User: The target is a bacterial oxidized purine nucleoside triphosphate hydrolase: MNTKTLSLLFLRQGDQILLAMKKRGFGEGRWNGVGGKVEDSETIEQAMVRETQEEIGVTPTSYEKVADIRFDEYFKGEPTIMNVHVFVANKWEGEPTESEEMNPQWFNTTDLPYETMWSDDSYWLPSVLEGKKVSADFKLDENDVITSHTISGVEGF

The starting minibinder is: QIEFSKEFEKRLIAMAQGRLVYKFYKEIREEYGDELSLDEIAEEIQGRLSEEYKAYVEFVVEAAKGKKFKDFKEAQKYINETFKEARKEFLK

Backbone model:
Amino acid sequence: MNTKTLSLLFLRQGDQILLAMKKRGFGEGRWNGVGGKVEDSETIEQAMVRETQEEIGVTPTSYEKVADIRFDEYFKGEPTIMNVHVFVANKWEGEPTESEEMNPQWFNTTDLPYETMWSDDSYWLPSVLEGKKVSADFKLDENDVITSHTISGVEGF
Amino acid sequence: QIEFSKEFEKRLIAMAQGRLVYKFYKEIREEYGDELSLDEIAEEIQGRLSEEYKAYVEFVVEAAKGKKFKDFKEAQKYINETFKEARKEFLK
């Protein structure tokens, strides 16, 4: 079983949240937070900051972990466990800018483009945006269809 | 060129469900407040998806059948516009 640890970050400002359109590669054509694989030489927070800098040119300076999400899914046709650590930042340096991989855009937190996000997001992200912290486990088939779930509110990480 | 396929159809179904899940999430929150756990909400959503989504999903799938697109950007624009119309027709 392949296993990956990933970071995911959403910038938030009041009732607005930043999503980025993935322009190429895995997840192409979907809106998501920014993030990626945590490398062996770095902490999860270091990876989160690095990926945010690389993908949208921003350095998070005040942020909070809001979710742990484990995915049992297919990556390039192979069964893969994805352990995703999710953060929300409310302060940062720089301005979100488009890169070769990502095109950022602000959305109202009650009007997100769930049709063009990963199918699990609509199960947990609304709760997080209401101030809850979440621990979840999802199983996805090769077509982004959820086949099982476990979702719990948690006090902290 | 991007053409309609079984895999494209399955992706459209998943996309349609993402919107419906959020709609049902809001409705369940209105109905029950904080009475349900997050997992109970997810179970209720799954039940409603199995009962209520057919016409909405079929509208989007039928609109995409037989279409050909120059590139991904053109396809995405068309599909987004189609979802907006489907919401007006079936989810008001």

Reply: All structures and binding outcomes here are computed predictions, with nothing measured.

User: What happens with Lys10 to Arg, Asp39 to Glu and Lys73 to Leu in the binder?

Reply: Lys10, in helix 1, rests against target Asn143. Asp39, in helix 2, hydrogen bonds to target His149 and the Ile151 backbone, while Lys73, in helix 3, makes no lasting contact. The mutant ranks far worse than the starting design, which remains the reference. No reliable binding pose emerges, and the loss cannot be assigned to one mutation.

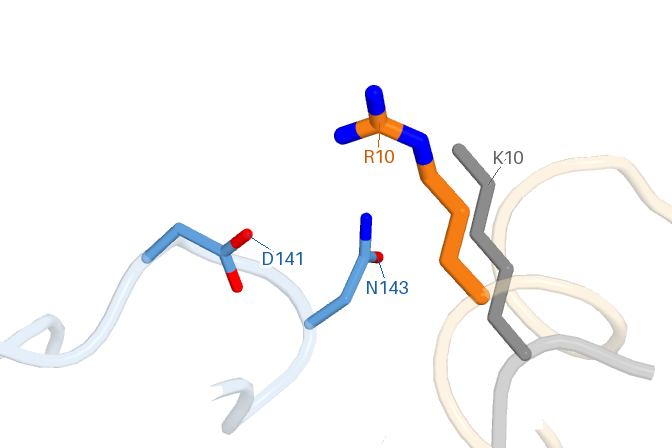
Lys10 to Arg near target Asp141 and Asn143, with the old side chain gray, the new one orange and target residues blue. Here and below, any dashes link polar atoms that lie close in one sampled model; the text goes by what most predictions agree on, which may be fewer bonds.

User: And Val21 to Tyr?

Reply: Val21, in helix 1, packs against target Ser122 and Tyr123. With tyrosine the design ranks far worse and has no dependable pose. The ring is probably too large for a space that suits valine.

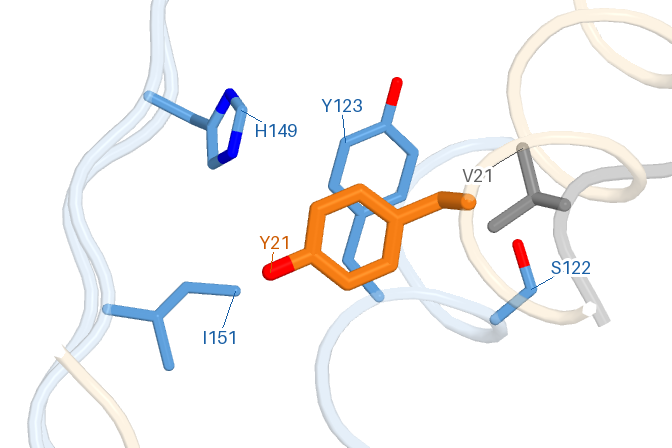
Val21 to Tyr with target Ser122, Tyr123, His149 and Ile151.

User: What about Arg29 to Glu?

Reply: Arg29, also in helix 1, forms a salt bridge with target Glu130 but lies near the like-charged Lys132. Reversing its charge ranks far worse, leaving the placement uncertain. Losing the bridge and facing Glu130 with another acid likely outweighs any attraction to Lys132.

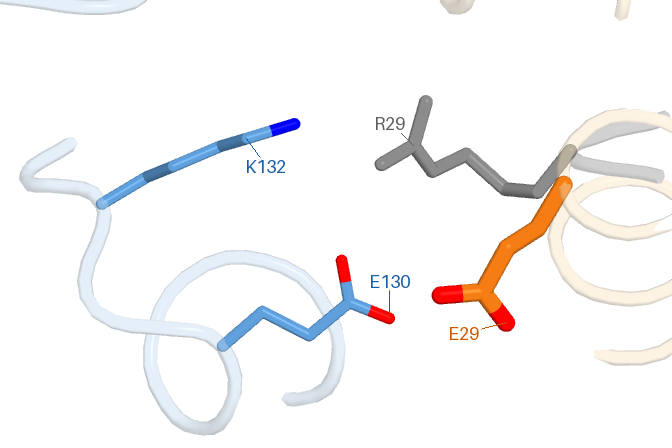
Arg29 to Glu beside target Glu130 and Lys132.

User: How does Glu52 to Asn fare?

Reply: Glu52, in helix 2, has no consistent target partner. The mutant ranks far worse, with no convincing complex. The contacts do not explain this, though asparagine's poorer fit to helices might matter.

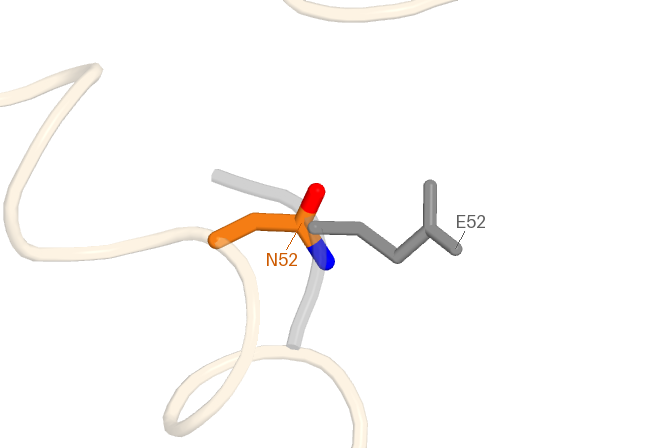
Glu52 to Asn, with no target residue close enough to draw.

User: Suppose Gly18 to Thr, Asp39 to Leu, Ile45 to Val and Gln46 to Ile are combined?

Reply: The backbone of Gly18, in helix 1, hydrogen bonds to target Ser122. In helix 2, Asp39 bonds to target His149 and Ile151, Ile45 leans on Tyr123, and Gln46 bonds to Tyr123 and touches His149. This combination ranks far worse and cannot be placed reliably. Threonine may crowd the close approach at 18, and the hydrocarbon side chains at 39 and 46 cannot hydrogen bond, but neither effect is isolated.

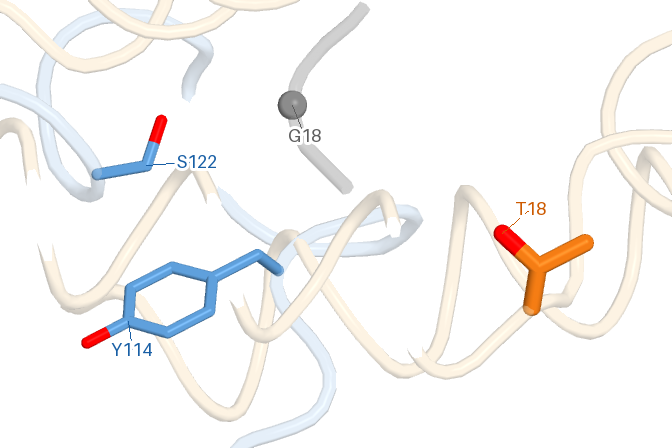
Gly18 to Thr, laid onto the reference pose, with target Tyr114 and Ser122.

User: What of Gln46 to Lys, Glu52 to Phe, Phe72 to Trp and Lys84 to Arg?

Reply: Gln46 contacts target Tyr123 and His149, and Phe72, in helix 3, lies against target Glu28 and Gly29. Glu52 and Lys84 have no regular partners. The result ranks far worse, without a trustworthy pose. Losing glutamine's hydrogen bond could contribute, as could changing Glu52, which is already sensitive on its own.

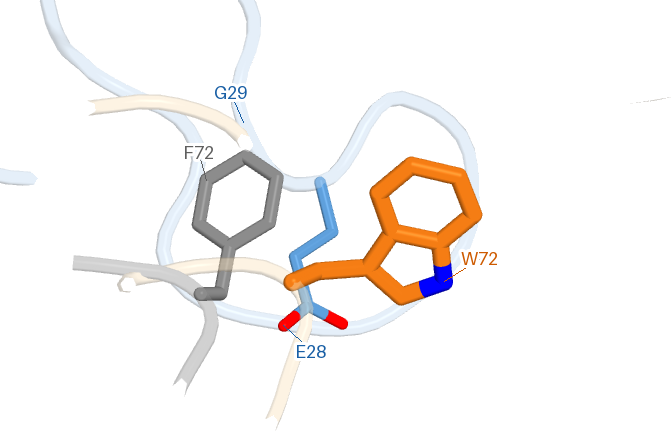
Phe72 to Trp near target Glu28 and Gly29.

User: And Tyr22 to Phe, Tyr25 to Gln, Arg29 to Lys and Arg87 to Asn?

Reply: In helix 1, Tyr22 hydrogen bonds to the target's Thr110 backbone and packs against Tyr114 and Pro126. Tyr25 covers target Pro126 and bonds to Glu130. Arg29 and, in helix 3, Arg87 form salt bridges with target Glu130 and Glu115 respectively. The mutant ranks far worse, so the starting design is still the reference. No clear pose is found, perhaps because a hydroxyl, an aromatic ring and a positive charge disappear together.

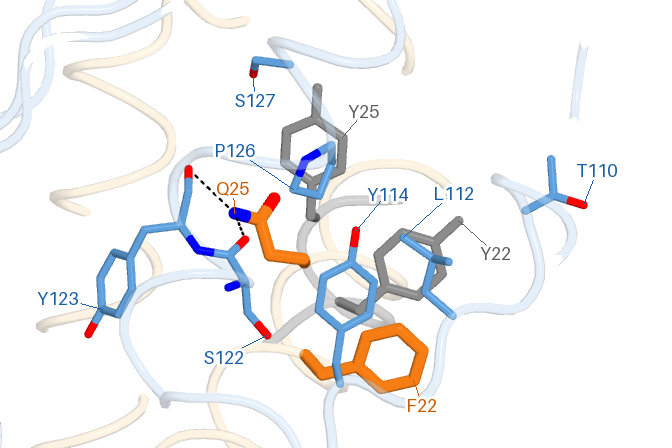
Tyr25 to Gln and Tyr22 to Phe around target Thr110, Tyr114 and Pro126.

User: What follows from Ala16 to Val, Asp39 to Glu, Ala42 to Asn and Tyr53 to Lys?

Reply: Ala16 and Tyr53 make no sustained target contact. Asp39 bonds to target His149 and Ile151, and Ala42, in helix 2, nestles against Tyr123 and His149. This mutant ranks better and becomes the reference.

Glu39 gives up the aspartate's bonds and rests on target Ser152, while Asn42 bonds to His149 and packs against it and Ile151. Binder Gln17 gains a bond to target Tyr123 and binder Leu38 reaches Val134, although Ile45 leaves Tyr123. Asparagine plausibly takes over as the partner of His149, which might explain why Glu39 is tolerated here, but no mutation can take sole credit.

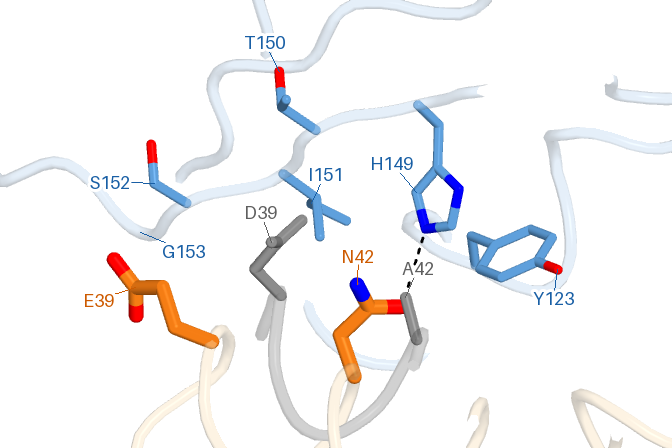
Ala42 to Asn and Asp39 to Glu near target His149, Ile151 and Ser152.

User: What about Tyr22 to Asp, Tyr25 to His, Asn42 to Arg and Phe72 to Thr?

Reply: The tyrosines flank target Pro126 and bond to Thr110 and Glu130. Asn42 bonds to target His149, and Phe72 now only grazes Thr116. Replacing them ranks far worse and yields no credible pose. Smaller, more polar residues probably cover Pro126 poorly, and arginine may be too long at 42.

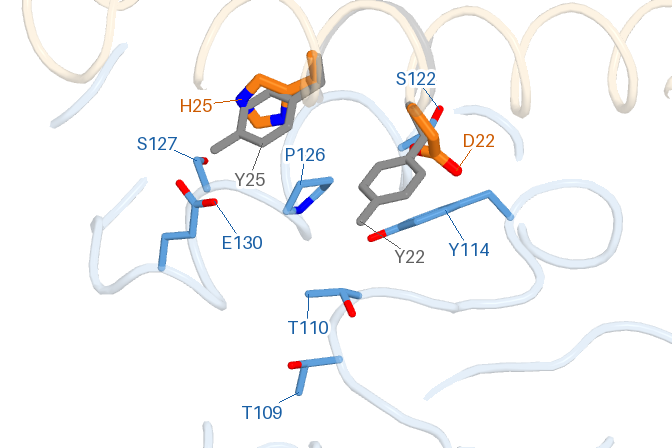
Tyr22 to Asp and Tyr25 to His, laid onto the reference pose, near target Thr110, Tyr114, Pro126 and Glu130.

User: How about Gln17 to Glu?

Reply: Gln17, in helix 1, hydrogen bonds to target Tyr123. The glutamate version ranks better and is the new reference. It keeps that bond, and binder Ala14 now touches target Asp144. A carboxylate may accept the tyrosine's hydrogen bond more readily than an amide does.

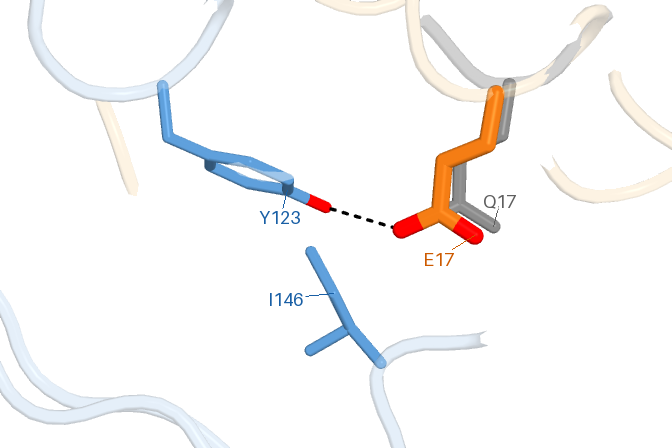
Gln17 to Glu with target Tyr123 and Ile146.

User: And Met15 to Arg, Leu38 to Val, Gln46 to Val and Leu49 to Thr?

Reply: Met15, in helix 1, lies against target Glu115. In helix 2, Leu38 contacts target Val134 and Ile151, Gln46 engages Tyr123 and His149, and Leu49 brushes Tyr123. Together the mutations rank worse and are dropped.

Arg15 adds a bond to the target's Glu115 backbone, and Val38 also reaches Lys132 and Gly153. However, Val46 loses the Tyr123 bond and only skims His149, Thr49 leaves the target, and binder Asn42 loses its packing. A looser fit around Tyr123 and His149 may outweigh the gains.

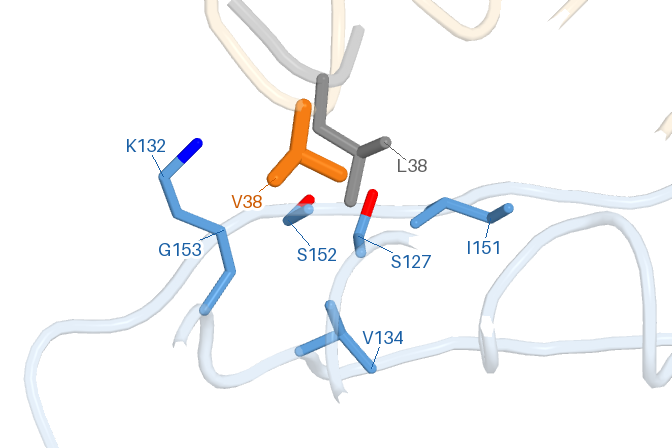
Leu38 to Val among target Lys132, Val134, Ile151 and Gly153.

User: What do Lys10 to Arg, Ala14 to Gln and Phe72 to Ile do?

Reply: Lys10 touches target Asn143 and Ala14 touches Asp144, while Phe72 has no steady partner by now. The mutant ranks about the same, so the reference stands. Arg10 stays on Asn143, Gln14 bonds to target Arg30 and the Asp144 backbone, and Ile72 stays clear. The new bonds either add little or are offset by another change.

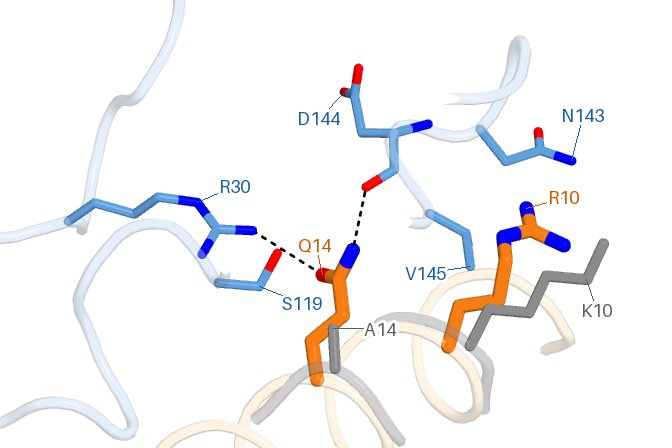
Ala14 to Gln and Lys10 to Arg near target Arg30, Asn143 and Asp144.

User: And Lys10 to Arg and Ala14 to Gln with Asn80 to Thr?

Reply: Lys10 and Ala14 again start on the target's Asn143 and Asp144, and Asn80, in helix 3, lightly touches Thr116. This set ranks better and takes over as the reference.

Arg10 spans target Asn143 and Val145, Gln14 bonds to the Asp144 backbone, and Thr80 makes no lasting contact. Binder Arg11 gains a bond to the target's Glu115 backbone, while Glu17 loses its Tyr123 bond, so that bond seems dispensable here. The difference from the previous mutant lies in having Thr80, keeping Phe72, or both, perhaps through a shift in how helix 1 sits.

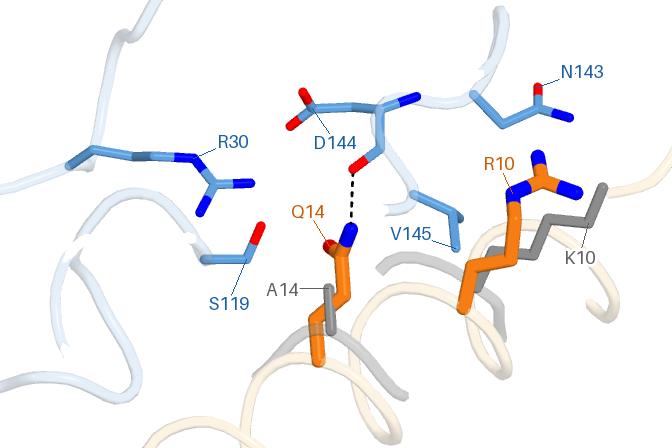
Ala14 to Gln and Lys10 to Arg near target Asn143, Asp144 and Val145.

User: What about Glu39 to Trp?

Reply: Glu39 rests on target Ser152. Tryptophan ranks worse and is not kept. It makes only glancing contact with target Ile151, while binder Arg10 loses Val145 and Gly18 loses its Ser122 bond. The bulky ring seems to find no pocket and may nudge the binder out of place.

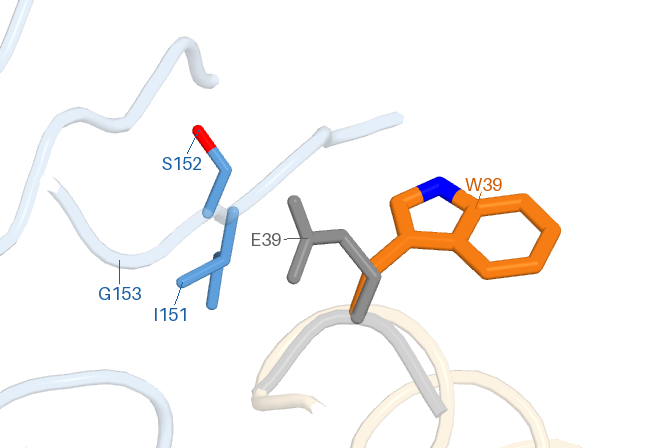
Glu39 to Trp beside target Ile151, Ser152 and Gly153.

User: And Arg10 to Thr, Tyr22 to Ser, Leu38 to Asp and Glu39 to Phe?

Reply: Arg10 contacts target Asn143 and Val145, and Tyr22 contacts Thr110, Tyr114 and Pro126. Leu38 sits among target Ser127, Val134, Ile151 and Ser152, with Glu39 also on Ser152. The mutant ranks far worse, with no settled pose. Removing the tyrosine ring and pressing a charge against Val134 and Ile151 are plausible causes, though neither is tested alone.

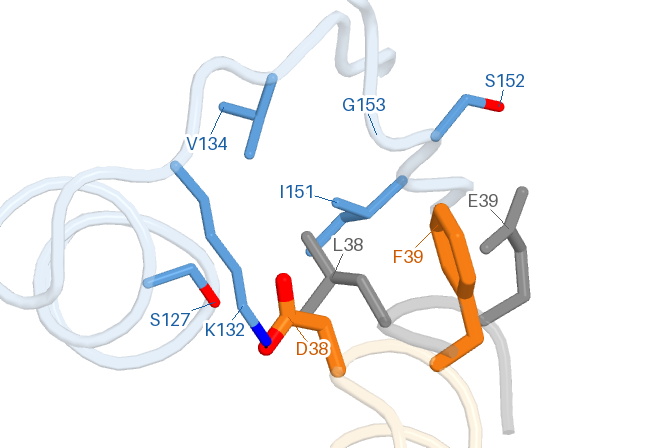
Leu38 to Asp and Glu39 to Phe near target Val134, Ile151 and Ser152.

User: Which design is best overall?

Reply: The current reference, which ranks far better than the start and has a confidently predicted interface. It carries Lys10 to Arg, Ala14 to Gln, Ala16 to Val, Gln17 to Glu, Asp39 to Glu, Ala42 to Asn, Tyr53 to Lys and Asn80 to Thr: QIEFSKEFERRLIQMVEGRLVYKFYKEIREEYGDELSLEEINEEIQGRLSEEKKAYVEFVVEAAKGKKFKDFKEAQKYITETFKEARKEFLK

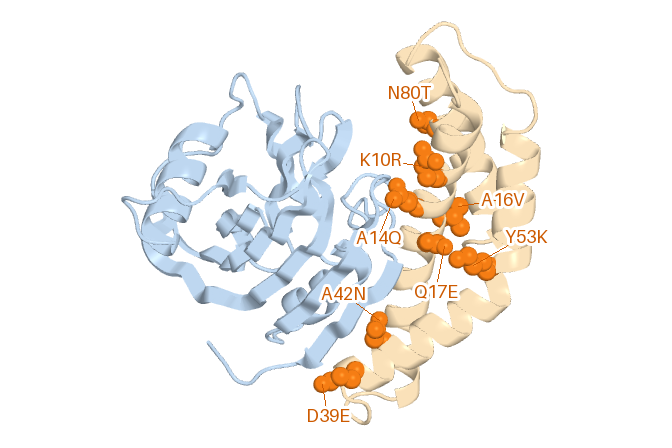
The final complex, with the target pale blue, the binder pale orange and side chains that differ from the start as orange spheres.

User: So what does this target want from a binder?

Reply: In helix 1, the predictions favor compact Gly18 and Val21 against target Ser122 and Tyr123, tyrosines at 22 and 25 around target Pro126, and positive Arg19 and Arg29 facing target Glu115 and Glu130. Glutamate is preferred to glutamine at 17, and Arg10 and Gln14 reach the target's loop from Asn143 to Val145. In helix 2, they favor hydrophobic Leu38 on target Val134 and Ile151, with the amides Asn42 and Gln46 bonding to target His149 and Tyr123.

Single mutations argue against tyrosine at 21, glutamate at 29, tryptophan at 39 and asparagine at 52. Combined mutations suggest, less firmly, not enlarging Gly18, replacing the tyrosines or Gln46, or putting a charge at 38.